The target is an EVE domain-containing protein from Eubacteriales.

Target sequence: MKKWLFPCNLGKYDILGSFLKNGFVDYGTNLNITEGDEVFIYTGAPYSAIFLKCRVRAILKSYETIDDSEFNVSEDVFKEKSKYVRLVPIKNYLNKIDLVNHIKLQKKGIKGFSFQVEVPNEVGIYLDSI

Starting binder: MSEAQRRRSARLLEAFYLAMMKRNRGEISEIADGLVAAAAEGDEAYRAALSRRHRRLFRSMRRKAREELRRVLQ

The predicted pose of the binder on its target:
Amino acid sequence: MKKWLFPCNLGKYDILGSFLKNGFVDYGTNLNITEGDEVFIYTGAPYSAIFLKCRVRAILKSYETIDDSEFNVSEDVFKEKSKYVRLVPIKNYLNKIDLVNHIKLQKKGIKGFSFQVEVPNEVGIYLDSI
Amino acid sequence: MSEAQRRRSARLLEAFYLAMMKRNRGEISEIADGLVAAAAEGDEAYRAALSRRHRRLFRSMRRKAREELRRVLQ
């Protein structure tokens, strides 16, 4: 089982609204992510922190994904990736955002926050402990 | 949706989350906690109720979010 960090721009995608309506969110990826892996959802400035932990429920092709266009205000709704991961929420970090901000995460070994990246196991253990 | 409409919708969504995280973090965190619990229990009715709460909150803050956005962009 691997752990990943996915950036989400809350100004362009109402991810919470999408989770609440559908029970899951389908995210495109080029990474070697498999069912049962965990994904931490990160949002940038001004929050600059993780706010949700999710589990990968399924690996999907674009035509198998749910239509969440009502929550996406950024651009074209075409599903351009060949691989999607279906995410279900398993842990909330909004009430402990100061413990999961970019400064804390960088010190623990996260290399960047603007792209999808694998999370080191030590960081994953920390995030689970809090 | 036109590009202009999309930009306006994005600014409103950003303003909504800014307001919620700044003034109402406890409330949005309660909704997120409920989402996690509903997913764990397979409770679709509870999730749907939370979805209606989220939408009502967005609508009720729509005027406030627009006012906040106007002040910030002036």
């Amino acid at each position: 089982m691997k752990k990943w960090l996915f950036p989400c721009n809350l100004g362009k995608y109402d991810i919470l609204g999408s989770f609440l309506k559908n029970g899951f969110v389908d995210y495109g990826t080029n990474l070697n992510i498999t069912e049962g892996d965990e994904v931490f959802i990160y949002t940038g400035a001004p929050y600059s922190a993780i706010f949700l932990k999710c589990r990968v429920r399924a690996i999907l092709k674009s035509y198998e994904t749910i239509d969440d266009s009502e929550f996406n205000v950024s651009e074209d709704v075409f599903k351009e990736k060949s691989k999607y991961v279906r995410l279900v929420p398993i842990k909330n970090y909004l009430n402990k955002i100061d413990l999961v901000n970019h400064i804390k995460l960088q010190k623990k070994g996260i290399k960047g926050f603007s792209f999808q990246v694998e999370v080191p196991n030590e960081v994953g253990i920390y995030l689970d402990s809090i | 949706m036109s590009e202009a409409q999309r930009r306006r919708s994005a600014r409103l969504l950003e303003a909504f989350y800014l307001a919620m995280m700044k003034r109402n973090r406890g409330e949005i965190s309660e909704i997120a906690d409920g989402l996690v619990a509903a997913a764990a229990e397979g409770d679709e009715a509870y999730r749907a109720a939370l979805s209606r709460r989220h939408r009502r909150l967005f609508r009720s803050m729509r005027r406030k979010a627009r006012e906040e956005l106007r002040r910030v962009l002036q």

Every structure and every shift in binding described here is a prediction, not a measurement.

## Mutant 1

What does Y17M+L35D+S51W do? Binder Tyr17 touches target Leu10 and hydrogen-bonds to Asp14, Leu35 rests on target Phe19, Leu20 and Pro89, and Ser51 meets target Leu20.

The mutant ranks far worse than the start and cannot be placed reliably on the target. One plausible cause is the cost of burying a charged aspartate against a nonpolar patch.

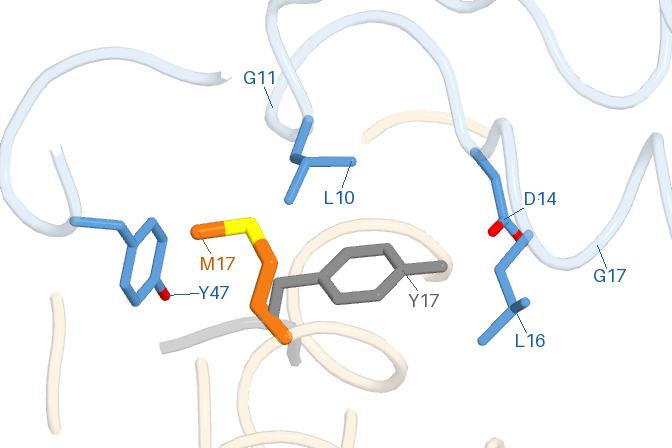
Y17M is overlaid on the starting pose near target Leu10 and Asp14, with the old side chain gray, the new one orange and target residues blue. Throughout, dashed lines are the polar contacts of just the one model drawn; the discussion ignores those that don't recur across predictions.

## Mutant 2

How does Y17A+A32T+L35P fare? Binder Tyr17 contacts target Leu10 and Asp14, Ala32 lies against target Asn92, and Leu35 covers the target's Phe19 patch.

Predicted affinity falls steeply, and no clear binding mode emerges. Alanine removes a ring and its hydrogen bond, while proline, lacking a backbone NH, may distort the binder's first helix.

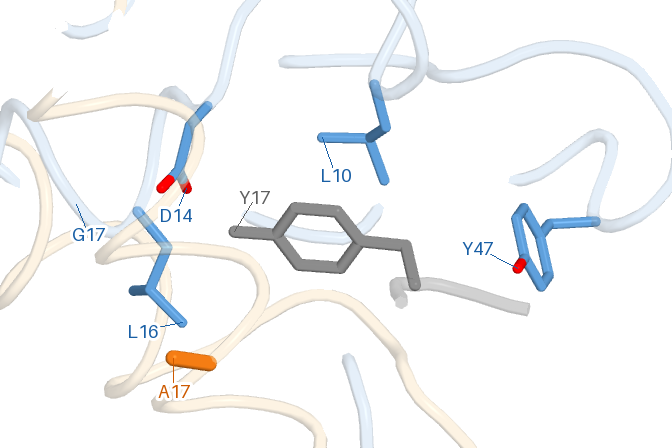
Y17A is laid onto the starting pose beside target Leu10 and Asp14.

## Mutant 3

What follows from A32E+D33Q+R47T? Binder Ala32 touches target Asn92, and Asp33 hydrogen-bonds to it. From the binder's second helix, Arg47 hydrogen-bonds to the backbone of target Leu20 and Lys21.

This set is predicted to weaken binding greatly, leaving the pose uncertain. Threonine is probably too short to reach that backbone, and glutamate may crowd target Asn92.

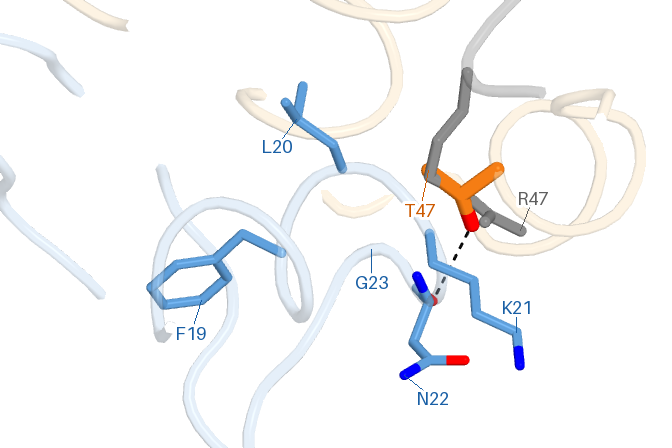
R47T is shown with target Leu20, Lys21 and Gly23.

## Mutant 4

Where does E14F+D33P+H54L rank? Binder Glu14 only grazes target Gly11, Asp33 bonds to target Asn92, and His54 hydrogen-bonds to target Asp14 while touching Leu16 and Leu20.

It ranks far below the start, with no dependable pose. Leucine cannot replace histidine's hydrogen bond, and proline may disrupt the first helix.

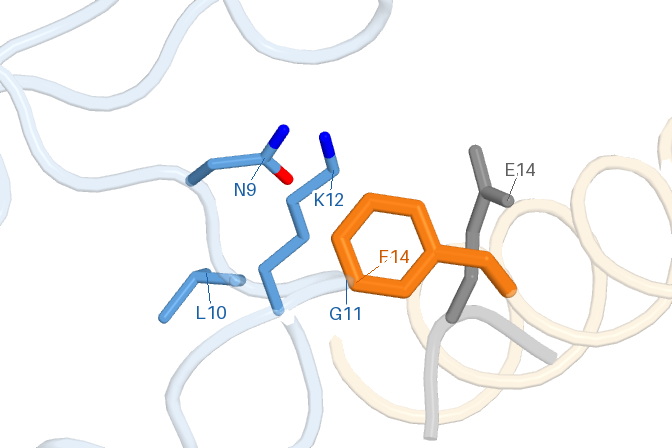
E14F is superimposed on the starting pose near target Gly11 and Lys12.

## Mutant 5

What is the effect of E14L+I31Y+D33T? Binder Glu14 sits at the fringe by target Gly11, Ile31 leans on target Leu20, and Asp33 bonds to target Asn92.

The mutant underperforms badly in silico, and its placement is unresolved. Tyrosine may be too bulky for isoleucine's space, and threonine, branched close to the backbone, tends to suit helices poorly.

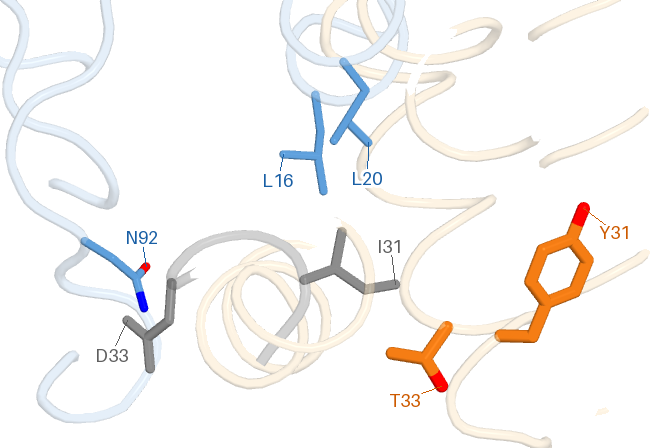
I31Y and D33T are overlaid on the starting pose by target Leu20 and Asn92.

## Mutant 6

What happens with L13R+S29D+L35R? Binder Leu13 lies along target Leu10 through Asp14, Ser29 hydrogen-bonds to target Asn92, and Leu35 meets target Phe19, Leu20 and Pro89.

Predicted affinity drops sharply, and no trustworthy complex forms. All three changes put charge at previously neutral contacts, which likely makes it costlier to shed water there.

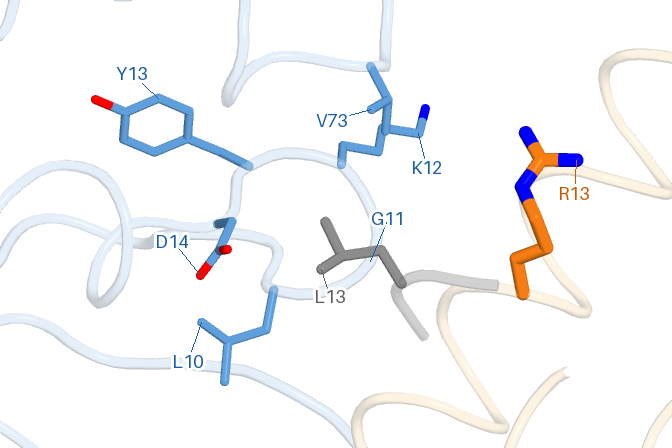
L13R is laid onto the starting pose alongside target Leu10 through Asp14.

## Mutant 7

How does E14D+D33L+L35M compare with the start? Binder Glu14 skims target Gly11, Asp33 bonds to target Asn92, and Leu35 occupies the target's Phe19 patch.

It ranks far worse, without a settled pose. Two of the changes are chemically mild, so suspicion falls on losing the polar side chain at binder position 33, though that change is not tested alone.

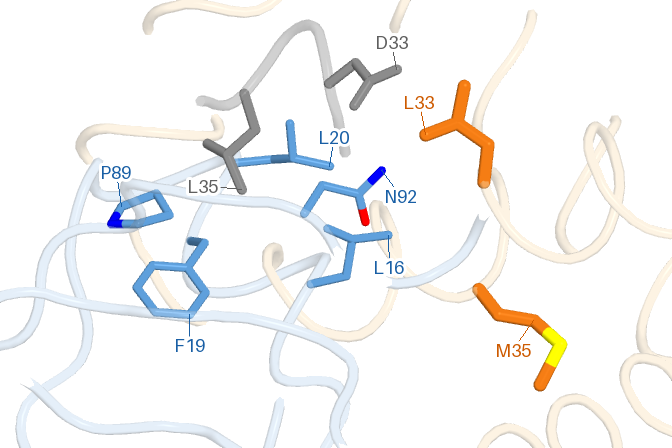
L35M and D33L appear on the starting pose with target Phe19, Pro89 and Asn92.

## Mutant 8

What comes of I28D+R47F+L50F? Binder Ile28 touches target Leu16 and Leu94. Binder Arg47 and Leu50 both meet target Leu20, with the arginine also bonding to the backbone there.

Binding is predicted to weaken severely, and the geometry is unclear. Aspartate would bring charge between two leucines, and a phenyl ring cannot donate arginine's hydrogen bonds. Either could contribute.

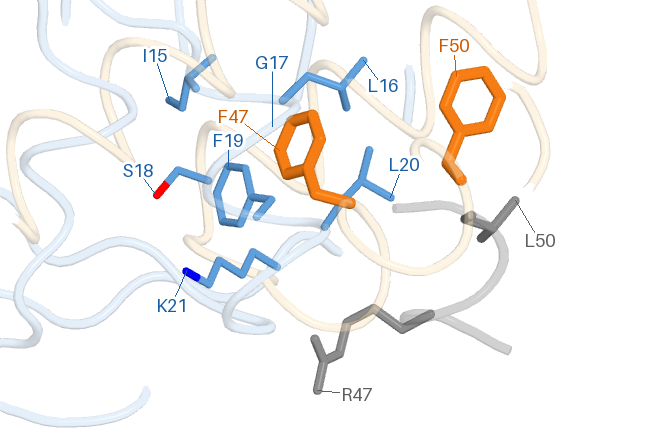
R47F and L50F are superimposed on the starting pose near target Leu20 and Lys21.

## Mutant 9

How does the design respond to E14I+M21D+D33I? Binder Glu14 brushes target Gly11, Met21 rests against target Tyr47 and Leu94, and Asp33 bonds to target Asn92.

It underperforms by a wide margin in silico, with no reliable placement. The chemistry seems mismatched twice: a greasy contact becomes charged, and a polar one becomes greasy.

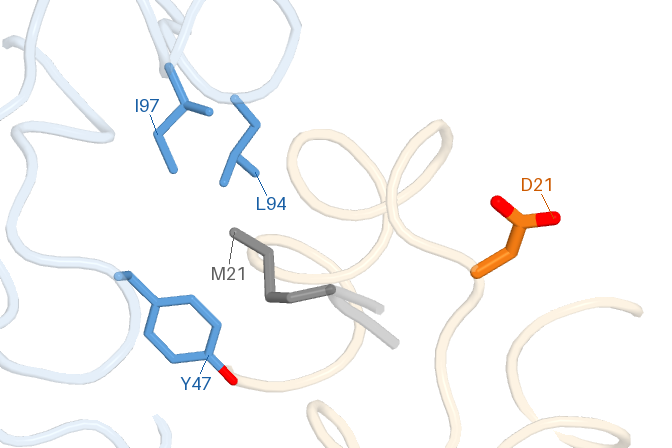
M21D is overlaid on the starting pose beside target Tyr47 and Leu94.

## Mutant 10

What does Y17F+M21L+L35Y do? Binder Tyr17 contacts target Leu10 and Asp14, Met21 meets target Tyr47 and Leu94, and Leu35 sits on target Phe19, Leu20 and Pro89.

Predicted affinity rises greatly. This becomes the best design so far, and all three changes carry forward.

Binder Phe17 has no hydroxyl to offer target Asp14 and lies against target Gly11 and Val73 instead. Binder Leu21 touches target Leu10 and Pro46, with a backbone hydrogen bond to Tyr47. Binder Tyr35 keeps leucine's partners and hydrogen-bonds to the backbone of target Phe19 and Gly23.

Elsewhere, binder Leu18, Lys22 and Arg25 gain contacts with target Ala45, Pro46 and Tyr47 respectively, while binder Arg6 leaves target Val73 through Glu75. The first helix may be settling more closely against the target's Pro46 loop, but no single change can take the credit.

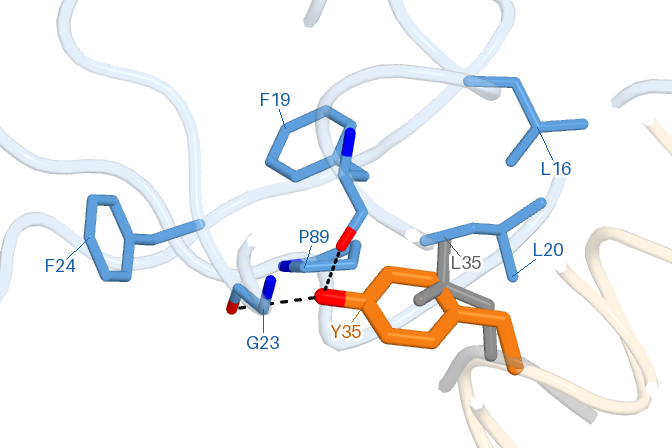
L35Y is shown among target Phe19, Leu20, Gly23 and Pro89.

## Mutant 11

Where does L18R+K22R+D33N rank? Binder Leu18 touches target Ala45 and Pro46, Lys22 shares that proline, and Asp33 bonds to target Asn92.

It ranks far worse than mutant 10. Yet both new arginines touch target Pro46, binder Arg18 adds a hydrogen bond to target Asn9, and binder Asn33 keeps the bond to Asn92. Losing leucine's nonpolar fit against target Ala45 may matter, but the contacts do not readily explain so large a drop.

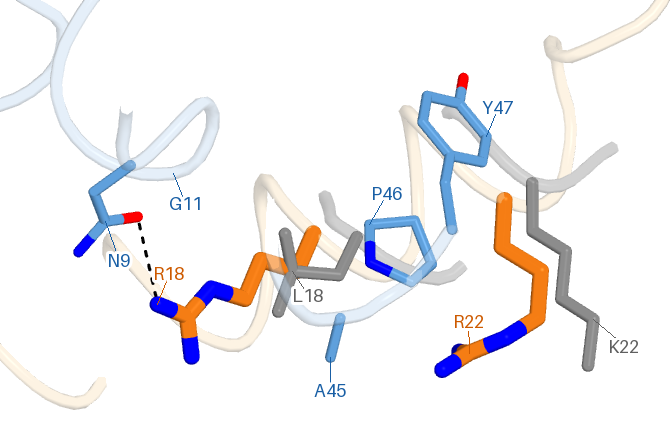
L18R and K22R are drawn with target Asn9, Ala45 and Pro46.

## Mutant 12

What follows from L21K+R47Q+R62F? Binder Leu21 nestles against target Leu10 and Pro46, Arg47 bonds to the backbone of target Leu20 and Lys21, and Arg62 scarcely reaches target Val73.

Predicted affinity falls far below that of the best design so far, and the pose is doubtful. Lysine's charge probably suits the nonpolar site poorly, and glutamine may lack arginine's reach.

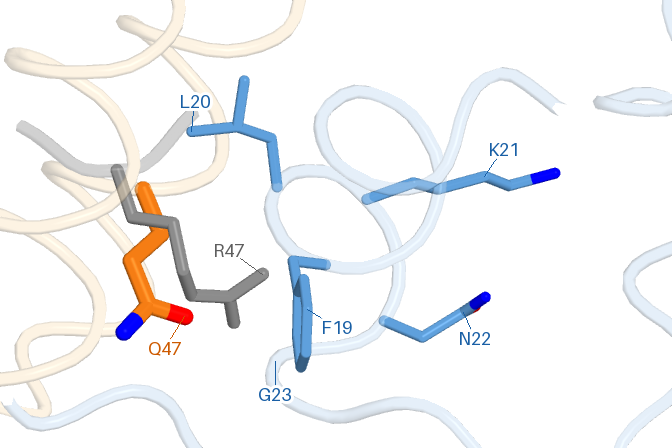
R47Q is laid onto mutant 10's pose near target Leu20 and Lys21.

## Mutant 13

How does L21P+A32K+R47A fare? Binder Leu21 contacts target Leu10, Pro46 and Tyr47, Ala32 fits against target Leu16 and Asn92, and Arg47 holds the target backbone around Leu20.

The combination is predicted to weaken binding greatly and yields no convincing arrangement. Each change has a possible cost: proline may kink the helix, lysine may overfill a small space, and alanine removes side-chain hydrogen bonds.

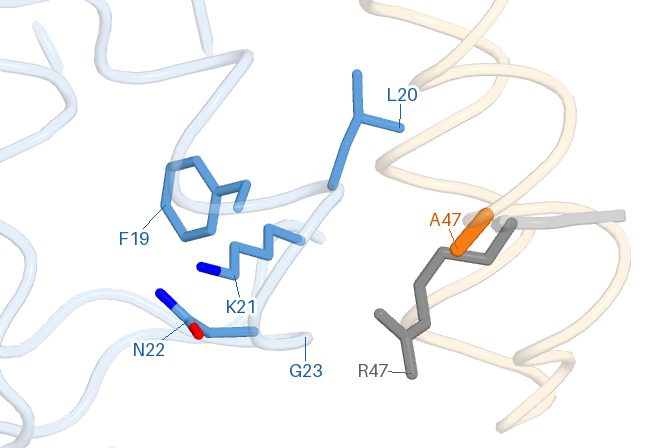
R47A is overlaid on mutant 10's pose by target Leu20, Lys21 and Gly23.

## Mutant 14

What happens with F17D+S29K+R47E? Binder Phe17 touches target Gly11 and Val73, Ser29 hydrogen-bonds to target Asn92 and the Asn95 backbone, and Arg47 bonds to the backbone of target Leu20 and Lys21.

The mutant underperforms heavily in silico, with its position undetermined. Glutamate cannot donate hydrogen bonds to backbone carbonyls, aspartate gives up the ring's surface, and lysine is probably too large for serine's niche.

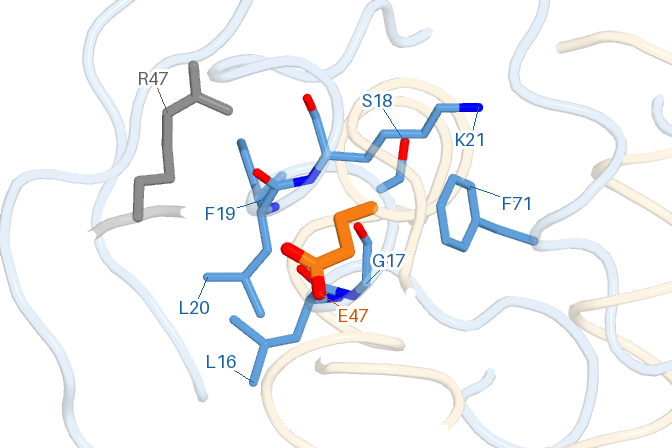
R47E is superimposed on mutant 10's pose near target Phe19, Leu20 and Lys21.

## Mutant 15

What is the effect of F17Y+H54Y+F58K? Binder Phe17 meets target Gly11 and Val73, His54 hydrogen-bonds to target Asp14 and the Gly17 backbone, and Phe58 rests on target Asp14.

It ranks far worse than mutant 10 and has no credible pose. The restored hydroxyl at binder position 17 might disturb how the first helix sits, but this mutant alone cannot separate that from the second-helix changes.

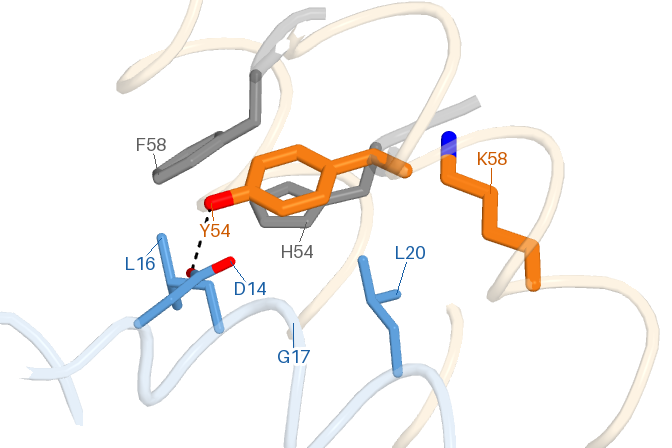
H54Y and F58K are shown with target Asp14, Leu16, Gly17 and Leu20.

## Mutant 16

What comes of R25F+Y35W+H54Y? Binder Arg25 touches target Tyr47 and Ile97 and bonds to the Leu94 backbone. Binder Tyr35 bonds to the backbone of target Phe19 and Gly23, and His54 to target Asp14.

Predicted affinity falls a long way. Binder Phe25 retains only target Tyr47, and Trp35 covers the nonpolar patch without tyrosine's hydrogen bonds, although Tyr54 still bonds to target Asp14. Binder Leu21 also loses its backbone bond to target Tyr47. These losses may outweigh new contacts with target Leu10 through Lys12.

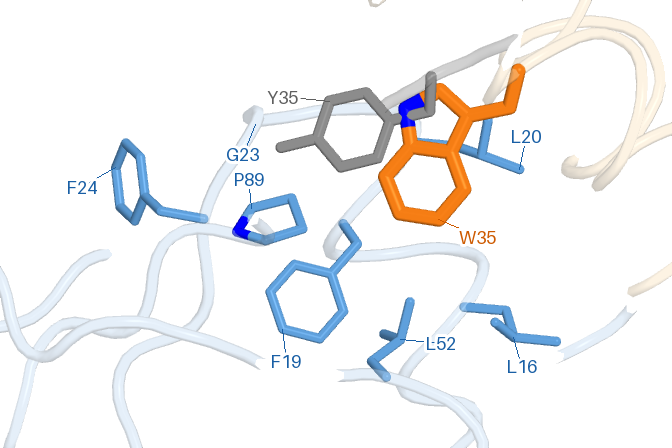
Y35W is drawn among target Phe19, Leu20, Gly23 and Pro89.

## Mutant 17

How does R25K+I28Q+Y35L compare with mutant 10? Binder Arg25 contacts target Tyr47, Leu94 and Ile97, Ile28 touches target Leu94, and Tyr35 both covers the target's Phe19 patch and bonds to its backbone.

It ranks better and becomes the best design so far, with all three changes carried forward.

Binder Lys25 preserves arginine's contacts, including the bond to the target Leu94 backbone, while Gln28 only brushes target Leu16 and Leu94. Binder Leu35, the starting residue, again meets target Phe19, Leu20 and Pro89, so tyrosine's hydrogen bonds appear dispensable here. Binder Ile31 and Val36 gain contacts with target Leu20 and Pro89 respectively. A closer fit along this stretch could explain the gain, though the changes are not separated.

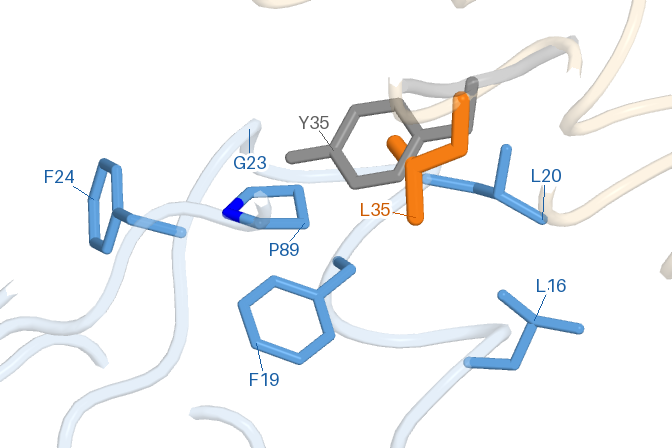
Y35L is shown against target Phe19, Leu20 and Pro89.

## Mutant 18

What does S51N+H54Y+F58K do? Binder Ser51 touches target Leu20, His54 bonds to target Asp14 beside Leu16 and Leu20, and Phe58 lies against target Asp14 and Val73.

It ranks about level with mutant 17, and the changes are not kept. Binder Asn51 still meets target Leu20, Tyr54 keeps the hydrogen bond to target Asp14, and Lys58 forms a salt bridge with that aspartate. Binder Leu50 loses touch with target Leu20, so gains and losses may cancel.

Because H54Y+F58K is tolerated here, F17Y becomes the likelier cause of mutant 15's fall, although the two designs also differ elsewhere.

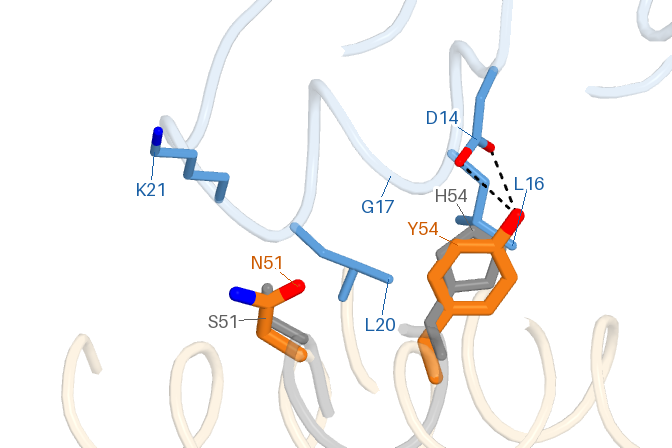
H54Y and S51N are drawn with target Asp14, Leu16 and Leu20.

## The best design overall

Mutant 17 ranks far better than the start and differs from it by Y17F+M21L+R25K+I28Q.

Final binder: MSEAQRRRSARLLEAFFLAMLKRNKGEQSEIADGLVAAAAEGDEAYRAALSRRHRRLFRSMRRKAREELRRVLQ

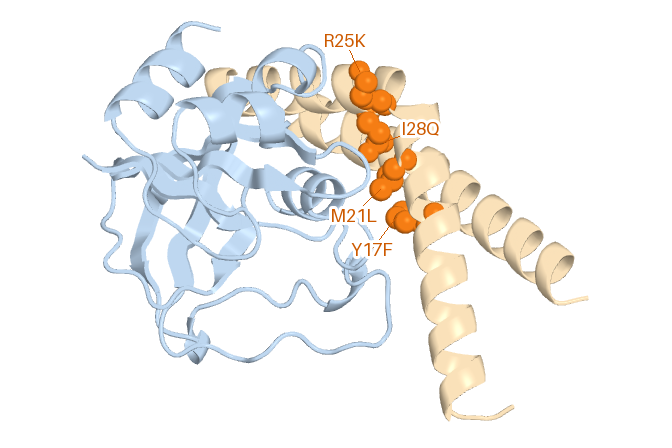
The final complex shows the target in pale blue and the binder in pale orange, with side chains that differ from the start as orange spheres.

## What this target wants

Every mutant combines several changes, so preferences at single positions are inferences. On the binder's first helix, the predictions favor nonpolar side chains: Phe17 against target Val73, Leu18 and Leu21 around target Leu10 and Pro46, and Leu35 on target Phe19, Leu20 and Pro89, flanked by binder Ile31 and Val36. Tyrosine is also accommodated at binder position 35.

They also favor specific polar partners: a long lysine or arginine at binder position 25 to reach the target Leu94 backbone, and binder Ser29, a small Ala32 and Asp33 around target Asn92. On the second helix, they favor Arg47 for the backbone of target Leu20 and Lys21, and a hydrogen-bonding ring, histidine or tyrosine, at position 54 for target Asp14.

The predictions argue against charge at binder positions 17, 18, 21 and 35, proline within the first helix, and larger side chains at 29 and 32. Binder Asp33 and Arg47 are best left in place, since every mutant that replaces either ranks far worse.